# Reading an Antibody Interface: Mutations in an Fv Against a DUF1876 Family Protein

The target was a DUF1876 family protein from Actinomycetota, and the sequence below may be one domain of it. The binder was an antibody Fv, a VH paired with a VL. Both the structures and the effects on binding described here were computed from models, and no experiment has tested them.

Target sequence: MENLSLHPWKLVFETREDEDHCDMVVHLDAGDRSLSGHGRSRRNPTDPSLPQVGEELAAARALHNLANRLADDAWSMIEERQVQSRVVDA

Starting binder, VH then VL: VH: EVQLVESGGGLVQPGGSLRLSCAASGFTFSDYNMHWVRQAPGKGLEWVAEFDFIDDAEYYADSVKGRFTISADTSKNTAYLQMNSLRAEDTAVYYCARSNGDYFSPDDKNFFDYWGQGTLVTVSS VL: DIQMTQSPSSLSASVGDRVTITCRASQSIERDLAWYQQKPGKAPKLLIYSARRLQSGVPSRFSGSRSGTDFTLTISSLQPEDFATYYCQQDYPFTYTFGQGTKVEIK

Residues are numbered sequentially along each chain, not by an antibody numbering scheme.

In the starting model, the binder lay across target strands (H21 to H27 and L35 to R42) and neighboring helices (L57 to E79). CDR-H2 was acidic and faced a basic patch: VH E50 and D52 formed salt bridges with target R40, and VH D55 paired with target R61. In CDR-H3, VH Y103 packed on target G39, VH F104 on H64, and VH P106 on N68 and D72. On the VL side, E30 and D32 paired with target R69, R31 and R53 with D72, and F94 lay over the strands.

Each mutant below was compared with the parent sequence, meaning the best design so far.

## VL F94K

This mutation replaced an aromatic side chain in CDR-L3 with a long, positively charged one. The mutant was classified, by prediction, as strongly affinity-reducing, and the parent sequence was kept. VL F94 had packed on target D23, M24, V25, H38, G39 and R40. The model could not place the mutant reliably, so its new contacts are unknown. Lysine probably could not replace that broad aromatic packing, and its charge would sit poorly near R40.

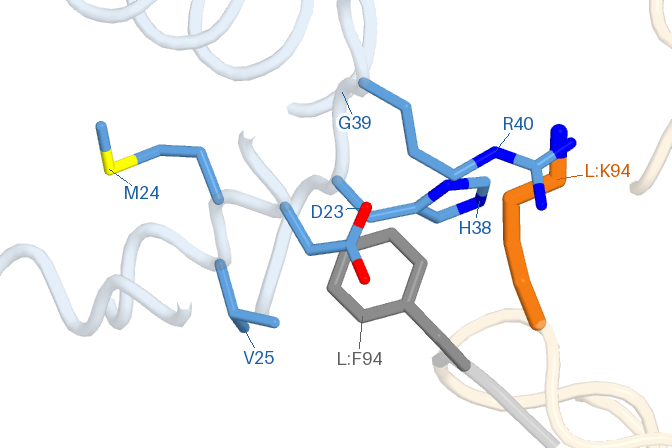
VL F94K laid onto the earlier design's pose, with the old side chain in gray, the new one in orange and target residues D23, M24, V25, H38, G39 and R40 in blue. Only one of the repeated predictions is pictured each time, with dashes for its possible hydrogen bonds; a bond that most other predictions lack is treated as absent in the text.

## VH D52W

Here a small acid in CDR-H2 became a large aromatic. The predicted verdict for this variant was an equivalent binder, so the parent sequence stayed. VH D52 had formed a salt bridge with target R40, whereas W52 packed on the same arginine. Aromatic packing may have made up for the lost charge pair.

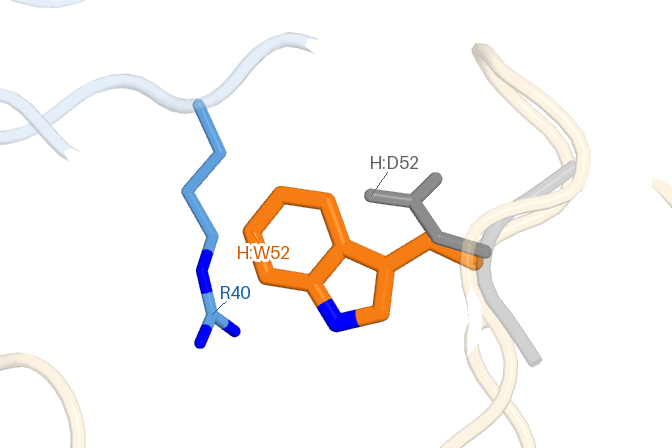
VH D52W beside target R40.

## VH S105Y

This mutation put a bulky aromatic in place of a small serine in CDR-H3. Computed against the parent sequence, the outcome was strongly negative for binding, and the mutation was dropped. VH S105 had made no steady contact with the target, so no known interaction was lost. The mutant's pose was too uncertain to interpret, though the added bulk may have been hard to fit in this loop.

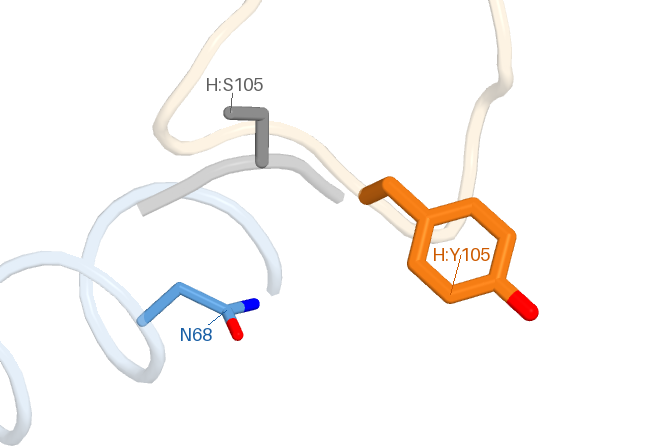
VH S105Y near target N68.

## VH E50N, I54T and Y103G

Three mutations were combined: two in CDR-H2 that removed a charge and shrank a hydrophobic side chain, and one in CDR-H3 that removed a side chain entirely. The mutant looked like a far worse binder than the parent sequence in the prediction, and it was set aside. In the parent, VH E50 formed a salt bridge with target R40, I54 packed on R61, and Y103 packed on G39. All three replacements were smaller or uncharged, which plausibly weakened the interface, but the model gave no dependable pose and the trial cannot divide the blame.

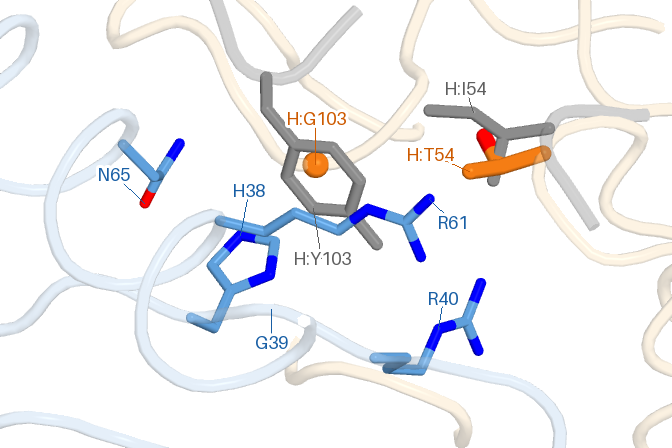
VH Y103G and I54T laid onto the earlier design's pose, with target residues H38, G39, R40, R61 and N65.

## VH A57P, VH Y59R and VL R53S

This mutant stiffened CDR-H2 with a proline, exchanged a nearby tyrosine for arginine, and removed a positive charge from CDR-L2. It was classified, again by prediction, as strongly affinity-reducing, and the parent sequence remained in place. VH Y59 had packed on target H21 and R40, VL R53 had paired with D72, and VH A57 had only grazed H21 and R42. An arginine at VH 59 would bring positive charge toward R40, a likely handicap. The individual effects cannot be separated, and the new contacts could not be read.

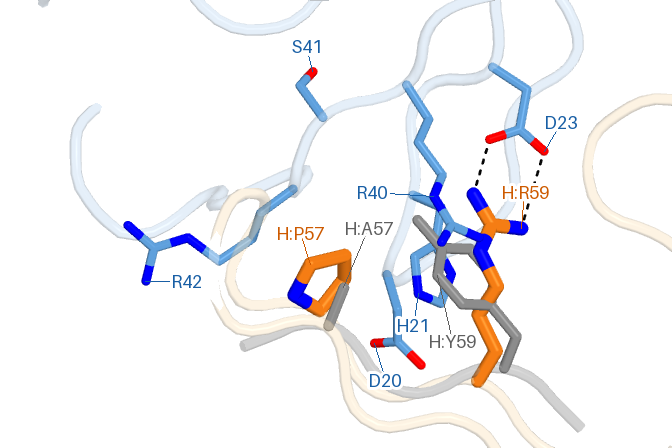
VH Y59R and A57P near target residues D20, H21, D23, R40, S41 and R42.

## VH A57H

This mutation tested the same CDR-H2 position alone, exchanging a tiny side chain for an imidazole ring. The predicted verdict was an impaired binder, and the mutation was not carried forward. VH A57 had touched target H21 and R42 only lightly. Histidine's larger ring may have crowded this spot, but the modeled pose was too unsure to show how.

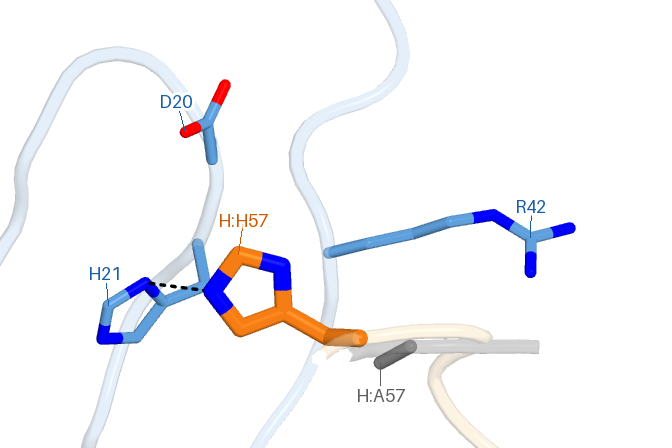
VH A57H near target residues D20, H21 and R42.

## VL E30G

This mutation stripped CDR-L1 of an acidic side chain. Computed against the parent sequence, it came out strongly negative for binding, and the parent was retained. VL E30 had packed on target L35 and S36, hydrogen-bonded to S36 through its side chain, and formed a salt bridge with R69. Glycine has no side chain with which to do any of this, which probably explains the large predicted loss, even though the mutant could not be placed confidently.

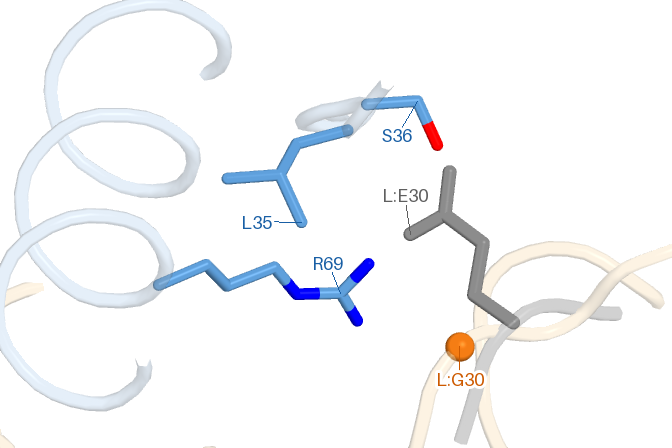
VL E30G near target residues L35, S36 and R69.

## VH N33S

A polar residue in CDR-H1 was exchanged for a smaller polar one. The mutant looked like neither a better nor a worse binder than the parent sequence, as far as the model could tell, and it was not adopted. Neither N33 nor S33 held a steady contact with the target. VH Y103 gained a hydrogen bond to target R40, but with no predicted benefit. A position without direct contacts could reasonably tolerate so modest a change.

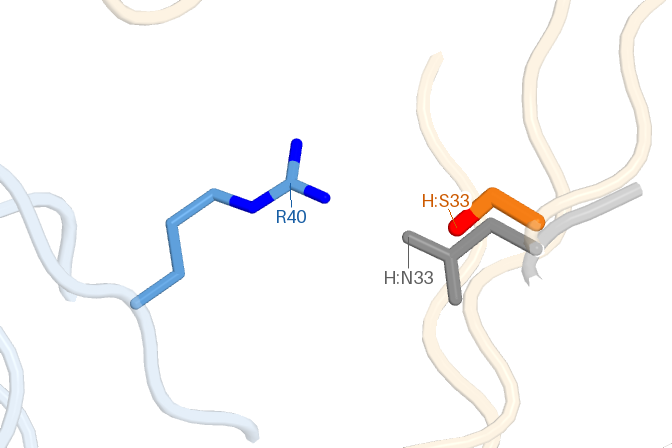
VH N33S, with target R40.

## VH D52E

This mutation returned to position 52 in CDR-H2, keeping the negative charge but lengthening the side chain. The mutant was classified as affinity-enhancing in the prediction and became the new parent sequence. Both D52 and E52 formed a salt bridge with target R40, so the contacts alone do not explain the gain. The longer acid may simply have reached the arginine more comfortably.

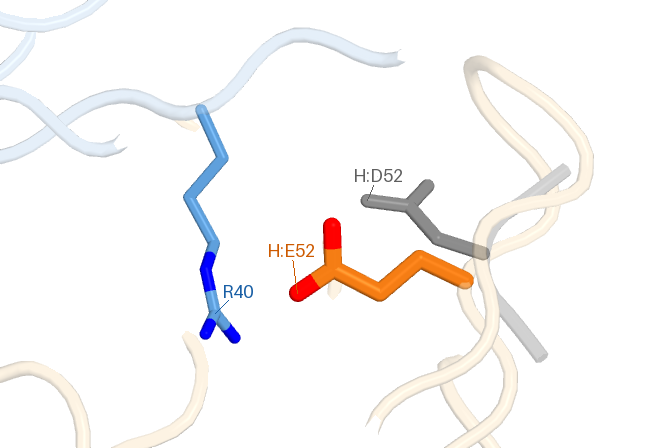
VH D52E beside target R40.

## VH F104E, VL Y92R and VL F94A

One mutation put an acid in CDR-H3, while two in CDR-L3 replaced aromatics with a positive charge and a small methyl group. The predicted verdict was an impaired binder, leaving the parent sequence unchanged. VH E104 kept its backbone hydrogen bond to target N68 but lost F104's packing on H64. VL R92 hydrogen-bonded to S36 but sat near the like-charged R69, and VL A94 kept only a faint touch on R40. The VH Y103 packing on H38, G39 and R61 also disappeared. Losing so much aromatic surface probably hurt, though no single mutation can be held responsible.

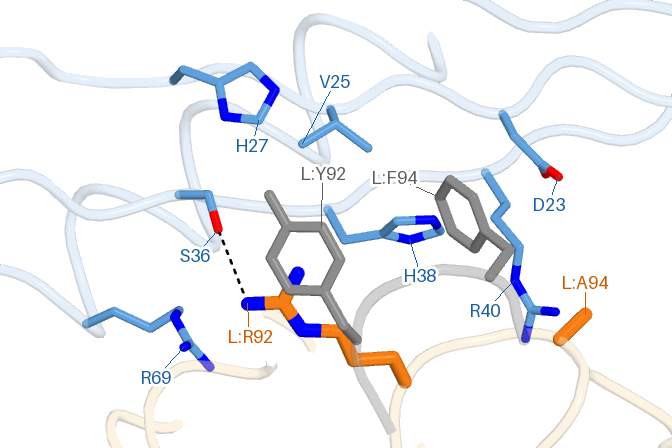
VL F94A and Y92R near target residues D23, V25, H27, S36, H38, R40 and R69.

## VH Y59T, VL D32W and VL Y92H

This mutant shrank an aromatic in CDR-H2, replaced an acid in CDR-L1 with tryptophan, and exchanged a CDR-L3 tyrosine for histidine. Computed against the parent sequence, the outcome was strongly negative for binding, and none of the three was kept. VH Y59 had packed on target H21 and R40, VL D32 had paired with R69, and VL Y92 had lightly touched H27 and S36. Tryptophan cannot replace the acid's charge, a plausible contributor, but the effects were not isolated and the pose was unclear.

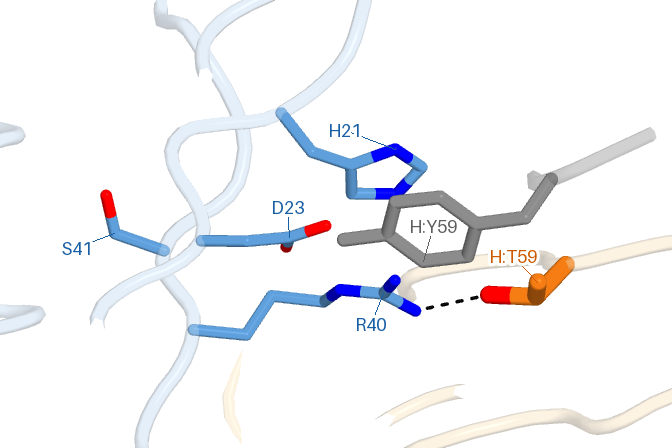
VH Y59T near target residues H21, D23, R40 and S41.

## VL Y92W

This mutation enlarged the aromatic at position 92 in CDR-L3. By prediction, the mutant looked like neither a better nor a worse binder than the parent sequence, which was kept. VL W92 packed on target S36, where Y92 had made only light contact, while VH Y103 lost its packing on H38. That small gain and small loss may have balanced.

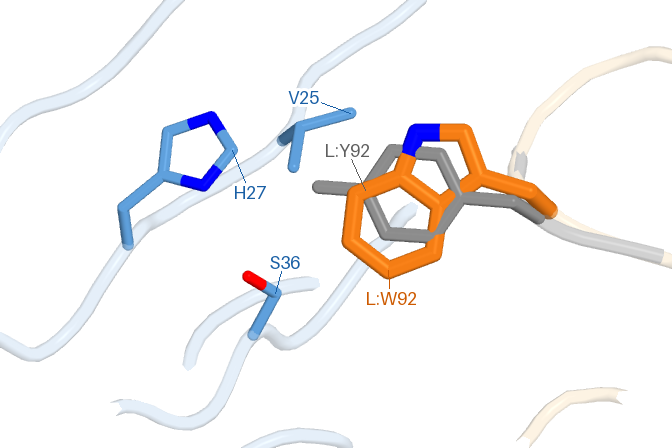
VL Y92W near target residues V25, H27 and S36.

## VH F104L

In CDR-H3, an aromatic side chain gave way to a smaller aliphatic one. The mutant was classified as affinity-neutral in the prediction, and the parent sequence stood. L104 preserved both the packing on target H64 and the backbone hydrogen bond to N68, although VH Y103 no longer packed on H38. Leucine was apparently hydrophobic enough to fill the same role.

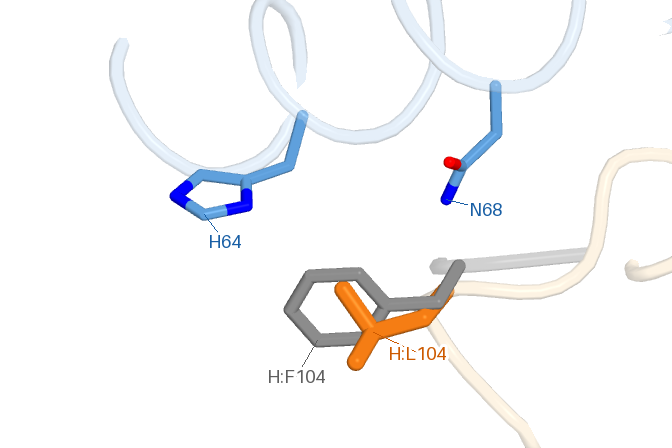
VH F104L near target residues H64 and N68.

## VL R31Y

This mutation replaced a positive charge in CDR-L1 with a neutral aromatic. The predicted verdict was an impaired binder, and the mutation was discarded. VL R31 had formed a salt bridge with target D72 despite lying near the like-charged R69; Y31 made no steady contact. Losing the charge pair probably outweighed any relief from repulsion. The backbone hydrogen bond from VH D55 to target R42 was also lost.

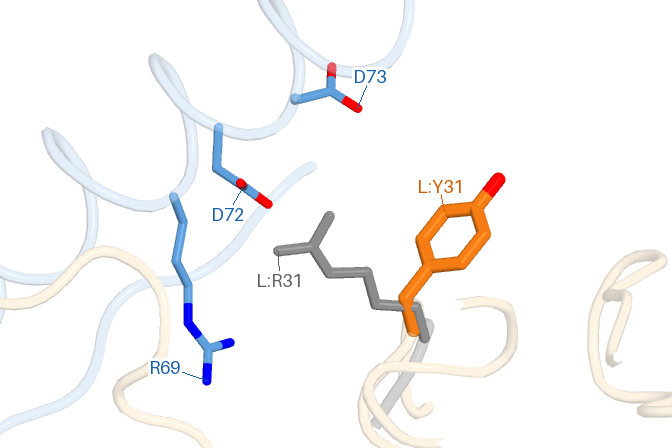
VL R31Y near target residues R69, D72 and D73.

## VH F104N, P106G and D108A

Three CDR-H3 mutations came together: an aromatic became a polar amide, a proline became glycine, and an acid became alanine. Computed against the parent sequence, the outcome was positive for binding, and all three were carried forward. VH N104 hydrogen-bonded to target H64 and N68 through its side chain. G106 kept only light contacts, and A108 lost D108's hydrogen bonds to H38 and N65. Elsewhere, VH D107 gained a salt bridge with R69 and a backbone hydrogen bond to D72, while Y103 gained a backbone-to-backbone hydrogen bond with N65. VL R31 and R53 lost their salt bridges with D72. The new polar contacts may have outweighed these losses, but the trial does not show which mutation mattered most.

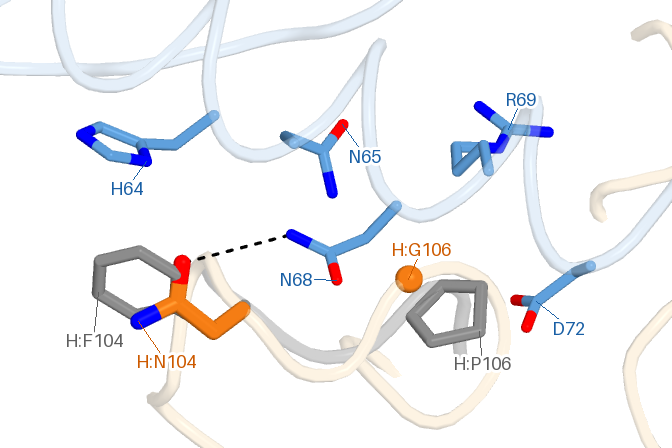
VH P106G and F104N near target residues H64, N65, N68, R69 and D72.

## VH Y103F

This mutation removed a single hydroxyl group from CDR-H3. The mutant looked like a worse binder than the parent sequence in the prediction, so the parent was kept. VH Y103 had packed on target H38, G39 and R61, and its side chain had hydrogen-bonded to the backbone of R40. F103 packed on R61 and H64 instead, without that bond or the backbone pairing with N65. Phenylalanine cannot form the hydroxyl's hydrogen bond, a likely part of the loss.

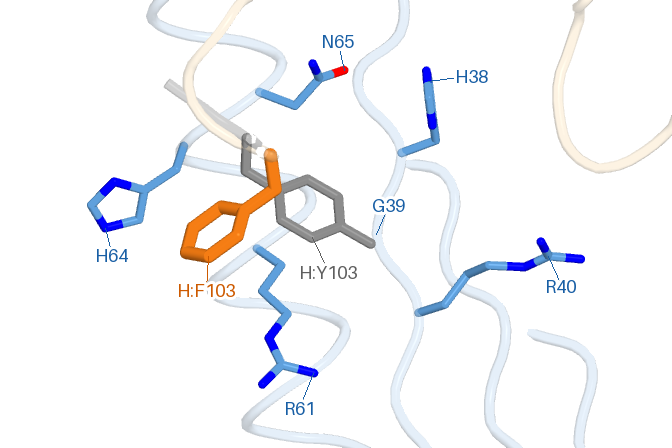
VH Y103F near target residues H38, G39, R40, R61, H64 and N65.

## VH E58S, Y59W and K109T

Two CDR-H2 mutations replaced an acid with serine and enlarged an aromatic, while a third removed a positive charge from CDR-H3. The mutant was classified, by prediction, as affinity-reducing, and the parent sequence was retained. VH S58 lost the backbone hydrogen bond to target H21. W59 still packed on H21 and R40 and added D23, and position 109 kept its light contacts with H38 and N65. The lost hydrogen bond may have contributed, but the three effects remain entangled.

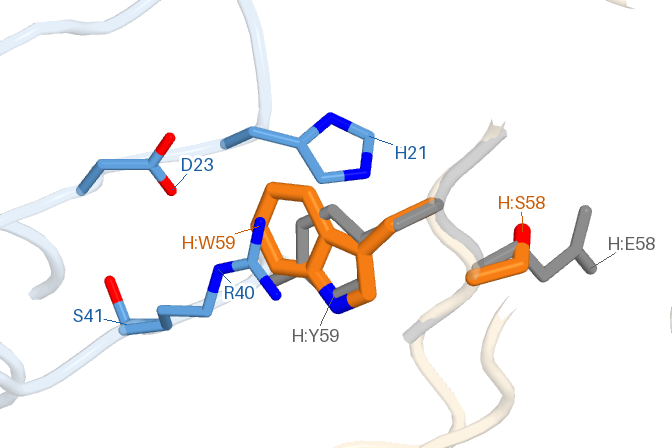
VH Y59W and E58S near target residues H21, D23, R40 and S41.

## VH E50W, Y103T and S105D

This mutant replaced an acid in CDR-H2 with tryptophan, and in CDR-H3 shortened a tyrosine to threonine and turned a serine into an acid. The predicted verdict was a severely impaired binder, and the parent sequence was kept. VH W50 barely met target R40, E52 lost its salt bridge there, and T103 held no steady contact. D105 gained a backbone hydrogen bond to N68, and N104 and G106 gained backbone bonds nearby. These probably could not offset the weakened grip on R40, though no one mutation can be singled out.

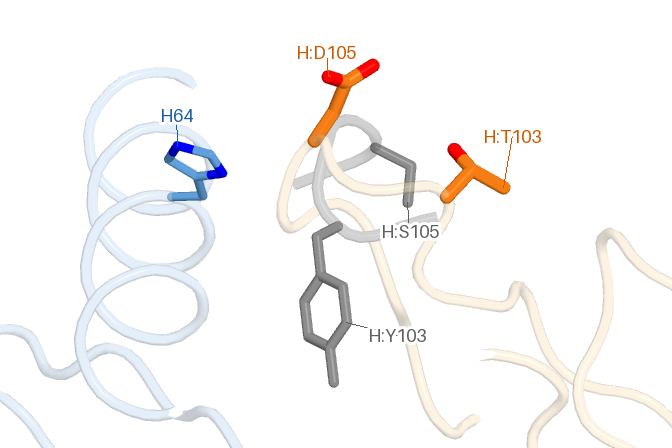
VH Y103T and S105D near target H64, with the old binder laid onto the new pose.

## The final design

The best predicted design carried four VH mutations: D52E, F104N, P106G and D108A. It was predicted to be a far better binder than the starting design, with moderate confidence in its modeled interface.

Final binder, VH then VL: VH: EVQLVESGGGLVQPGGSLRLSCAASGFTFSDYNMHWVRQAPGKGLEWVAEFEFIDDAEYYADSVKGRFTISADTSKNTAYLQMNSLRAEDTAVYYCARSNGDYNSGDAKNFFDYWGQGTLVTVSS VL: DIQMTQSPSSLSASVGDRVTITCRASQSIERDLAWYQQKPGKAPKLLIYSARRLQSGVPSRFSGSRSGTDFTLTISSLQPEDFATYYCQQDYPFTYTFGQGTKVEIK

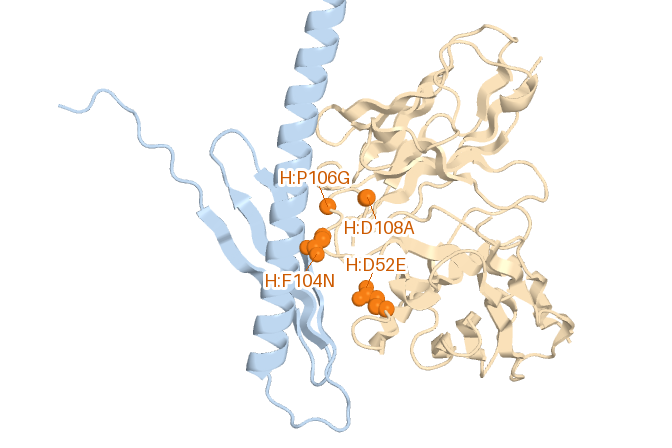
The whole final complex, with the target in pale blue, the binder in pale orange, and the side chains that differ from the start as orange spheres.

## What this target wants from a binder

The predictions favored acidic side chains facing the target's arginines. At VH 52, glutamate was preferred over aspartate for meeting R40, while tryptophan merely matched aspartate. VH E50 also paired with R40, but its replacements were tested only in combinations. In CDR-L1, VL E30 was strongly supported by its isolated loss; D32, also paired with R69, was never tested alone. VL R31 suited the acidic side of the helices, and replacing it with tyrosine was unfavorable.

Aromatics were favored over the strands. VL F94 should stay large and uncharged, since lysine was strongly disfavored and alanine appeared only in a losing combination. VH Y103 needed both its ring and its hydroxyl. VH Y59 is prudent to keep, although every change there came with others. VL 92 accepted tyrosine or tryptophan.

At VH 104, leucine matched phenylalanine, and asparagine succeeded alongside P106G and D108A, so its own share is unknown. The predictions advised against tyrosine at VH 105 and histidine at VH 57. VH 33 tolerated serine without reward. Overall, they favored keeping the acids near R40 and R69, preserving the aromatic packing on the strands, and avoiding added bulk where the loops have little contact to gain.